Designing a minibinder against the spore cortex-lytic enzyme SleB

The target was SleB, a spore cortex-lytic enzyme from an uncultured Caudovirales phage, possibly just one domain of it: MITLAAATCLALNIYWEARDQDDDGQRMVADVTLERLLTPGYPDTICGVVYQHRAFSWTEDGKSDKPTDIEAYLRAEIIANETLLEGCSLCSGATHYATLDALPYWASDYDVIGMWGNHIFYTERQPLRHPPKRPENF

The starting design was a 78-residue minibinder: NTITLNVEITMEDGEIVRERKEVPAKIMKEFLKEIYKEAKKEYPDLSDEEIVDLFLKYFARVIKSKIERQRKAKEESQ

The two are predicted to dock like this:
Amino acid sequence: MITLAAATCLALNIYWEARDQDDDGQRMVADVTLERLLTPGYPDTICGVVYQHRAFSWTEDGKSDKPTDIEAYLRAEIIANETLLEGCSLCSGATHYATLDALPYWASDYDVIGMWGNHIFYTERQPLRHPPKRPENF
Amino acid sequence: NTITLNVEITMEDGEIVRERKEVPAKIMKEFLKEIYKEAKKEYPDLSDEEIVDLFLKYFARVIKSKIERQRKAKEESQ
Repeated sequence: MITLAAATCLALNIYWEARDQDDDGQRMVADVTLERLLTPGYPDTICGVVYQHRAFSWTEDGKSDKPTDIEAYLRAEIIANETLLEGCSLCSGATHYATLDALPYWASDYDVIGMWGNHIFYTERQPLRHPPKRPENF
Repeated sequence: NTITLNVEITMEDGEIVRERKEVPAKIMKEFLKEIYKEAKKEYPDLSDEEIVDLFLKYFARVIKSKIERQRKAKEESQ
């Protein structure tokens, strides 16, 4: 069986960022990773996006990146493959998220899209490139 | 920009399911490049058409698994 690096990198990101979240919370993390790939200014591969400096703290925390919960990893792998081959699941347009109790320095520069699991999701503001539409709501 | 794929999936009971899916071109390009590199390590004589077939088999396996999970969930709700 061929193992694809893009699918593995995305599955690891879902696992470490959201393995304790429900299905929608995990799919939102996958969707953010895909959205970054498709947004100009981000790396042009999934692994590039996942391992981008300061993007996801688990990649730089000095700990082993090997999953310890095989069932959670297999679930993350399913979501990763579906996202890569079928596109976003919830399709919120989010490029950023933080836990409910975080106060990220960038939050005032972004628009809140909604909350899934214990994360608040955000998208970059892009006023006036086109006539504005109503923002998507939760 | 998307690429339309028509995938034929043979289920465990012999049923054939046909799916049409739209895949972002950027993702398809990344996957084909990875499959090309990995497949050529073991089978250096594979043609471009055989590489595409490996991708389609990968895709079909993912979709088959999704269909199986959806059907199991529906049976349990009935």

The site on the target combined helices and loops. Its helical part offered the nonpolar Ala5, Ala6, Leu34, Leu37, Leu38, Ile46, Leu84 and Leu85, along with the polar Asn81 and the acidic Glu82 and Glu86. Loops contributed Ile2, Leu4, Asp44 and Thr45. The binder met this surface with two helices and part of its second strand. All the structures and binding outcomes here were computed, and none was measured in an experiment.

The first variant put leucine in place of the binder's Arg61, and it was predicted to be severely damaging. Arg61, on the second helix, had rested against the target's Met1. With leucine, the model found no convincing way to seat the binder. Exchanging a long, charged side chain for a short, greasy one may have suited this position poorly, but the contact with Met1 hardly explained so large an effect. Arginine stayed.

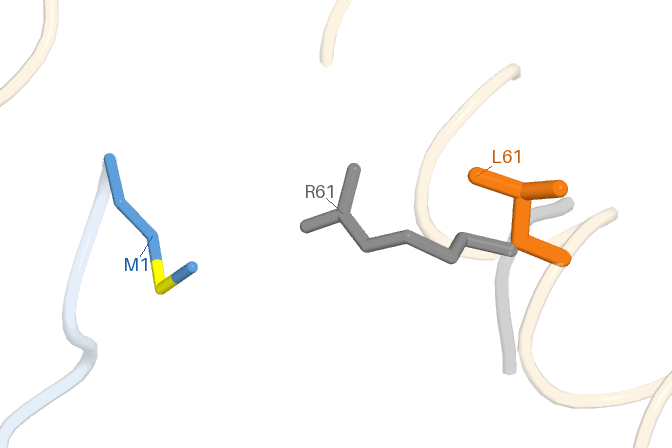
Leucine in place of binder Arg61 near target Met1, with the old side chain gray, the new one orange and target residues blue. Each close-up shows one of several predicted models, with close polar atoms joined by dashes; some don't hold up in repeat predictions, and the text doesn't count them.

Asparagine in place of Glu22, on the binder's second strand, was predicted to be tolerated. The glutamate had only grazed the target's Leu85 and Glu86, and asparagine just brushed Glu86. Removing a negative charge near an acidic residue can help, but this side chain was probably too peripheral to matter. The starting design remained the running best.

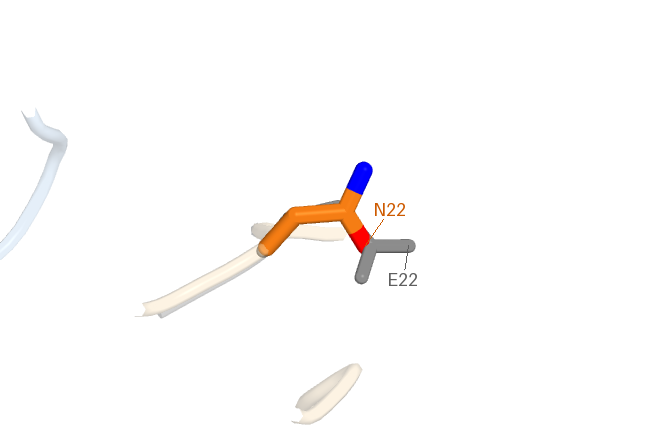
Asparagine in place of binder Glu22, with no target residue near enough to draw.

The next variant combined phenylalanine in place of Ile35 with leucine in place of Phe59, and was far less likely to bind, by the model. Ile35, on the binder's first helix, had lain against the target's Leu4, and Phe59, on the second, against Leu85. No reliable bound arrangement emerged afterward. An aromatic ring at position 35 might have crowded the interface, though the blame could not be assigned to either mutation alone. Both were dropped.

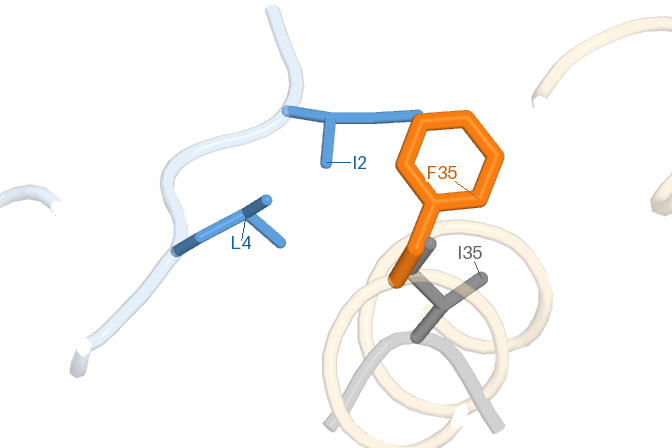
Phenylalanine in place of binder Ile35, with target Ile2 and Leu4.

With leucine in place of the binder's Lys66, the prediction was for heavy damage. This second-helix lysine had reached along the target's Glu82 and Glu86, forming a salt bridge with the latter. The leucine variant could not be placed on the target with confidence. Leucine can neither pair with a carboxylate nor hydrogen-bond to one through its side chain, so it plausibly made a poor neighbor for this acidic patch. Lysine was retained.

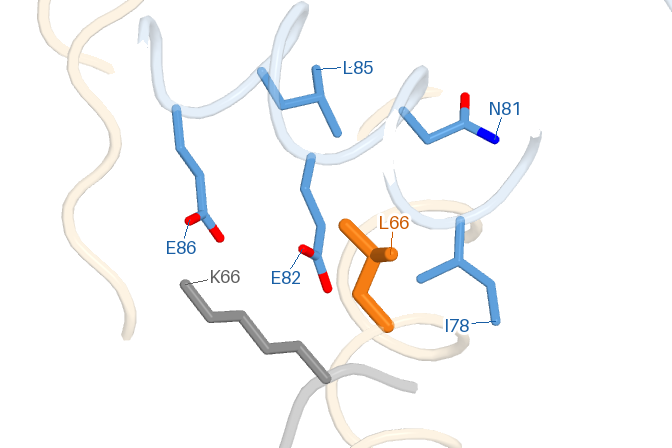
Leucine in place of binder Lys66, with target Ile78, Asn81, Glu82, Leu85 and Glu86.

Alanine in place of the binder's Phe59 was predicted to be advantageous. Even without the ring, the residue still touched the target's Leu85, although the binder's Phe31 lost its contact with that leucine. A methyl group was apparently enough here, and removing bulk may have let the helices settle more comfortably. This variant became the running best.

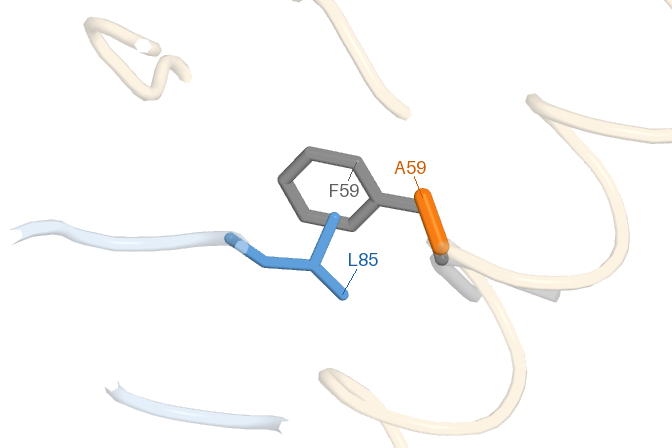
Alanine in place of binder Phe59, with target Leu85.

Arginine in place of Lys21, together with aspartate in place of Glu34, made the binder more likely to bind, by the model. On the second strand, Arg21 preserved the lysine's salt bridge to the target's Glu86. On the first helix, Asp34 stayed against the target's Leu4 and Ala5 and hydrogen-bonded to the backbone of both Ala5 and Ala6, where the running best's glutamate had bonded only to Ala5. Backbone NH groups at the start of a helix lack partners within it, and a short carboxylate is well suited to capping them.

Elsewhere, the binder's Lys26 gained a salt bridge to the target's Asp44, while some nonpolar contacts with the target's Leu34, Leu38 and Leu85 disappeared. The benefit could not be divided between the mutations, and both were carried forward.

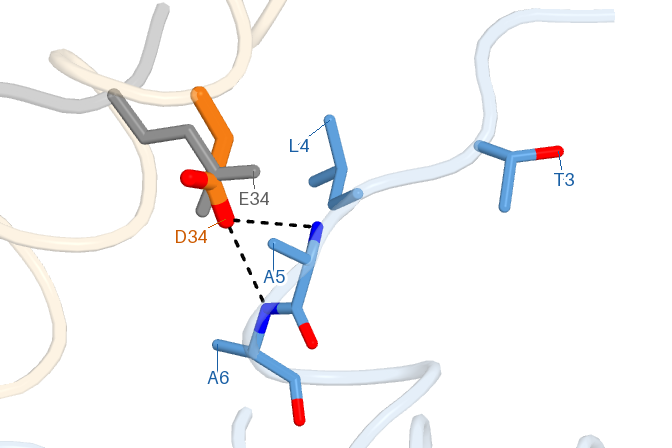
Aspartate in place of binder Glu34, with target Thr3, Leu4, Ala5 and Ala6.

Asparagine in place of Pro24, at the end of the binder's second strand, left predicted binding about where it was. Either residue lay against the target's Leu38. The binder's Ile27 picked up the target's Leu34, while Lys26 let go of its salt bridge to Asp44, and these shifts may have offset each other. Proline was kept.

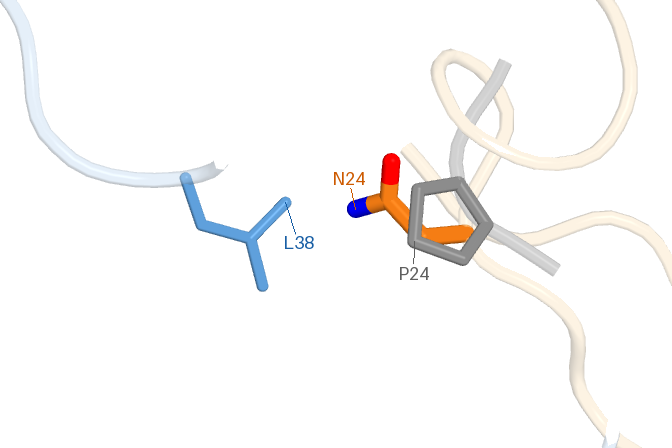
Asparagine in place of binder Pro24, with target Leu38.

The model rated leucine in place of the binder's Phe31 as advantageous. The ring had spread from the first helix across the target's Leu4, Ala6 and Leu84, and in this comparison Leu85 too, whereas leucine touched only Leu84. The binder's Tyr58 regained the target's Leu85 as Phe55 and Ala59 lost it. Less contact would not itself explain an improvement, but a smaller, more adaptable side chain may have fitted this nonpolar patch with less strain. Leu31 joined Arg21, Asp34 and Ala59 in the running best.

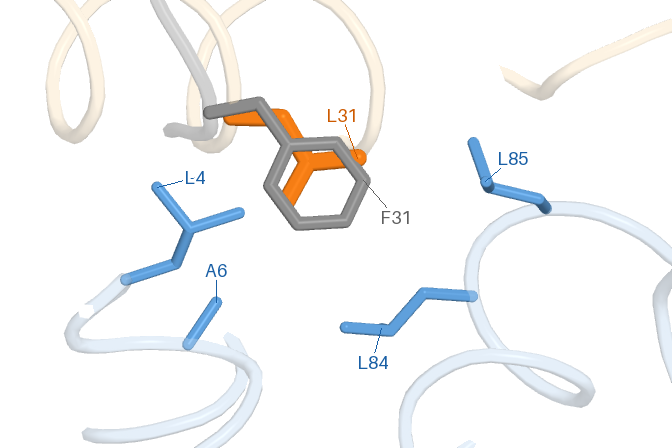
Leucine in place of binder Phe31, with target Leu4, Ala6, Leu84 and Leu85.

On the binder's first strand, isoleucine in place of Leu5 was predicted to be tolerated. Leucine had scarcely reached the target's Leu85, and isoleucine made no consistent contact, though the binder's Phe55 and Ala59 now touched Leu85. A conservative swap on the fringe seemed to matter little, and it was not adopted.

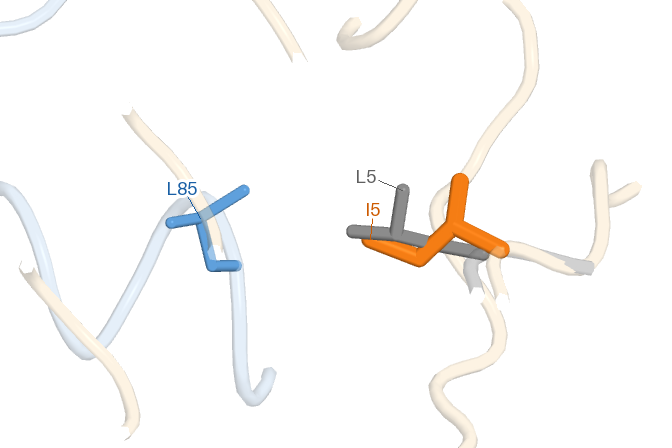
Isoleucine in place of binder Leu5, with target Leu85.

A variant with serine in place of Asp34 and tryptophan in place of Tyr58 was less likely to bind, by the model. The binder's Ser34 kept the hydrogen bond to the backbone of the target's Ala5 but lost the one to Ala6. On the second helix, Trp58 covered the target's Leu4, Asn81 and Leu85 as tyrosine had, but without its hydrogen bond to Asn81. The binder's Ile27 also shifted from the target's Leu37 and Leu84 toward Leu34 and Leu38. Either missing hydrogen bond, or the larger ring, could have been responsible. Neither mutation was kept.

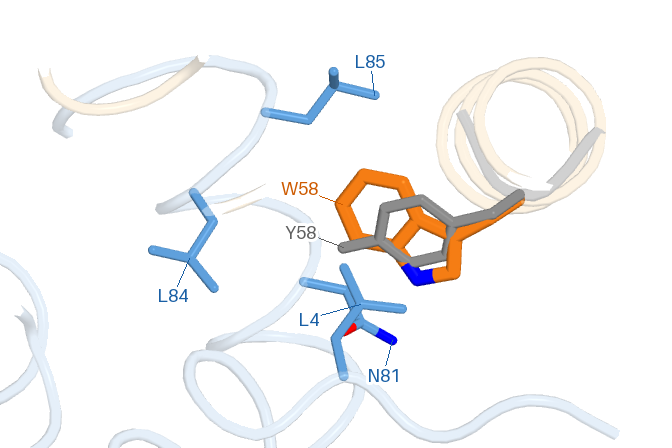
Tryptophan in place of binder Tyr58, with target Leu4, Asn81, Leu84 and Leu85.

Asparagine in place of the binder's Pro24 came up again, now alongside Leu31, and was predicted to be neutral. This time asparagine only skimmed the target's Leu38, while small contacts appeared elsewhere, including the binder's Ile27 with the target's Leu34. Close contact between position 24 and Leu38 thus seemed dispensable. The running best was unchanged.

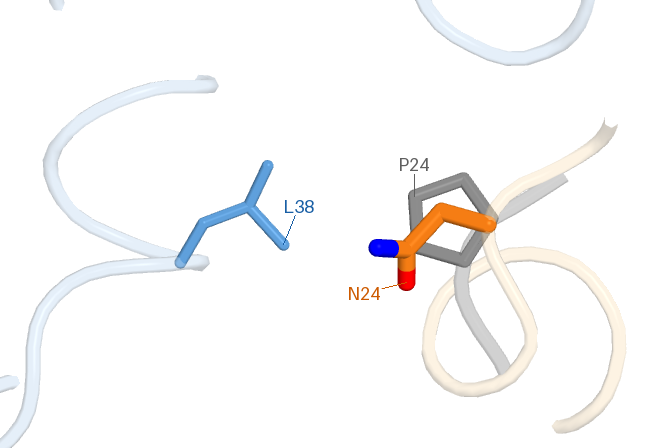
Asparagine in place of binder Pro24 in the Leu31 design, with target Leu38.

Asparagines in place of both Lys66 and Arg69 on the binder's second helix were tolerated, according to the model. Asn66 still lay against the target's Glu82 and Glu86, with a hydrogen bond to Glu86 replacing the salt bridge. Asn69 barely reached Glu82, giving up arginine's salt bridge but also its unfavorable closeness to the target's positively charged Arg27.

Set beside the earlier leucine result, this suggested that position 66 needed a polar partner for Glu86 more than a charge, although the second mutation and the changed background clouded the comparison. Lysine and arginine remained.

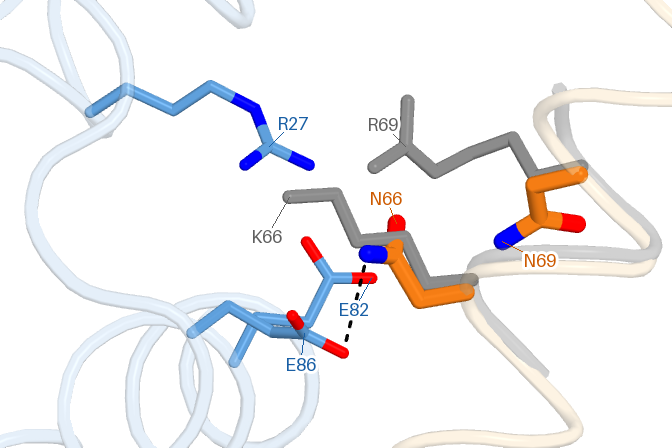
Asparagines in place of binder Lys66 and Arg69, with target Arg27, Glu82 and Glu86.

Histidine in place of Arg21, paired with methionine in place of Glu30, was predicted to be damaging. The binder's His21, shorter and mostly uncharged, touched the target's Glu86 without a salt bridge. On the first helix, Met30 kept the glutamate's contacts with the target's Ala6, Thr45 and Ile46 and added Leu37, but lost the hydrogen bond to the Ile46 backbone. The salt bridge from the binder's Lys26 to Asp44 vanished too. Extra nonpolar contact apparently failed to repay these polar losses, though neither mutation was tested alone. The pair was discarded.

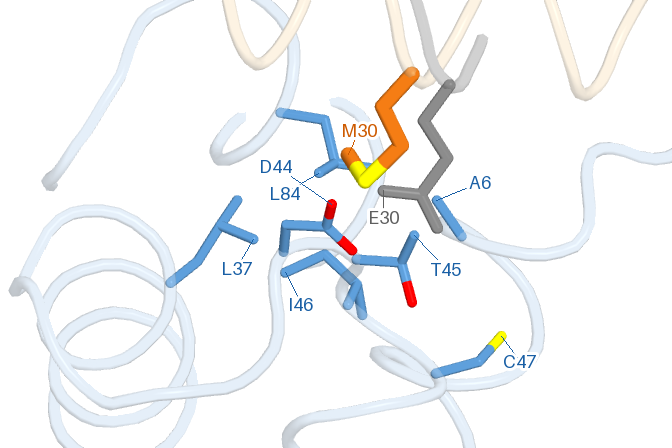
Methionine in place of binder Glu30, with target Ala6, Leu37, Asp44, Thr45, Ile46, Cys47 and Leu84.

Arginine in place of the binder's Lys26 made binding less likely, by the model. From the first helix, lysine had leaned on the target's Leu37, hydrogen-bonded to its backbone and formed a salt bridge with Asp44. Arginine held on to only the hydrogen bond. The charge was the same, so the broad, flat guanidinium group probably fitted less well than lysine's compact tip. Lysine stayed.

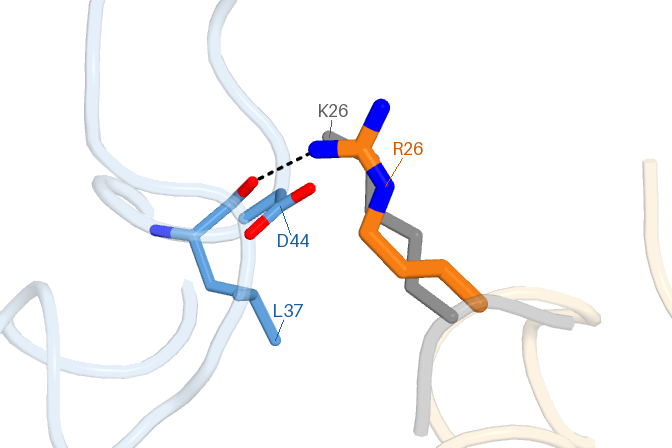
Arginine in place of binder Lys26, with target Leu37 and Asp44.

Glutamate in place of Lys37, also on the binder's first helix, was predicted to be tolerated. Neither side chain made lasting contact with the target, which likely explained why even a charge reversal had so little effect. It was not carried forward.

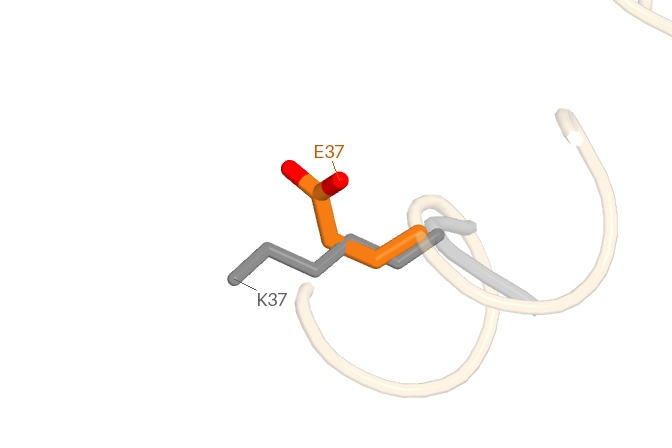
Glutamate in place of binder Lys37, with no target residue near enough to draw.

Tryptophan in place of Phe55, on the binder's second helix, was predicted to be damaging. Phenylalanine had only brushed the target's Leu85, and tryptophan had no stable target contact. So faint a loss did not explain the result, and the larger ring may instead have disturbed the binder's own packing. Phenylalanine was retained.

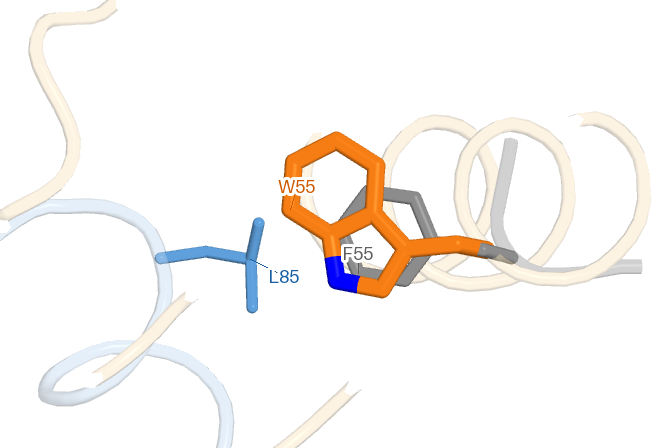
Tryptophan in place of binder Phe55, with target Leu85.

The best design overall carried arginine in place of Lys21, leucine in place of Phe31, aspartate in place of Glu34 and alanine in place of Phe59. It had a confidently modelled interface and was far more likely to bind than the starting design, by the model. Its sequence was: NTITLNVEITMEDGEIVRERREVPAKIMKELLKDIYKEAKKEYPDLSDEEIVDLFLKYAARVIKSKIERQRKAKEESQ

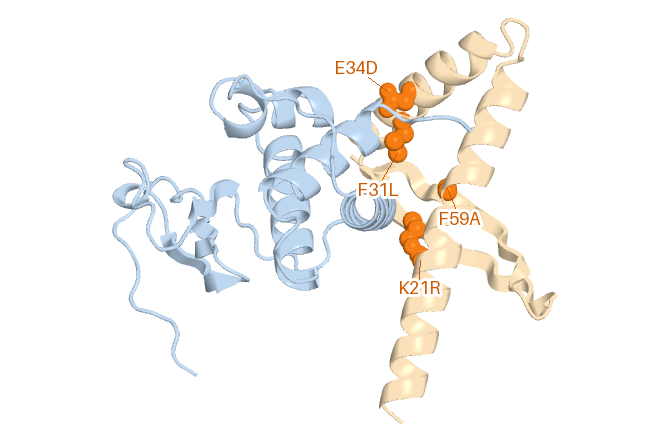
The whole final complex, with the target pale blue, the binder pale orange and side chains that differ from the start as orange spheres.

Taken together, the predictions favored a nonpolar center built from modestly sized side chains. The binder's Ile27, Leu31, Ile35 and Val62 covered the target's Ile2, Leu4, Leu37, Leu84 and Leu85, while Tyr58 combined packing with a hydrogen bond to Asn81. Leucine at 31 and alanine at 59 each beat phenylalanine. Every variant that introduced a larger aromatic ring, at 35, 55 or 58, fared worse, though only position 55 was tested alone.

Around that center, the predictions favored well-fitted polar groups: carboxylates at binder positions 30 and 34 for the backbone of the target's Ile46, Ala5 and Ala6, lysine rather than arginine at 26 for Leu37 and Asp44, and a positive residue at 21 with a charged or hydrogen-bonding one at 66 for Glu86. The evidence for 21, 30 and 34 came from paired mutations. Binder positions 5, 22, 24 and 37 accepted the changes tried, as did 69 in its pair. The changes the model most clearly disfavored were leucine at 61 or 66, and phenylalanine at 35 combined with leucine at 59.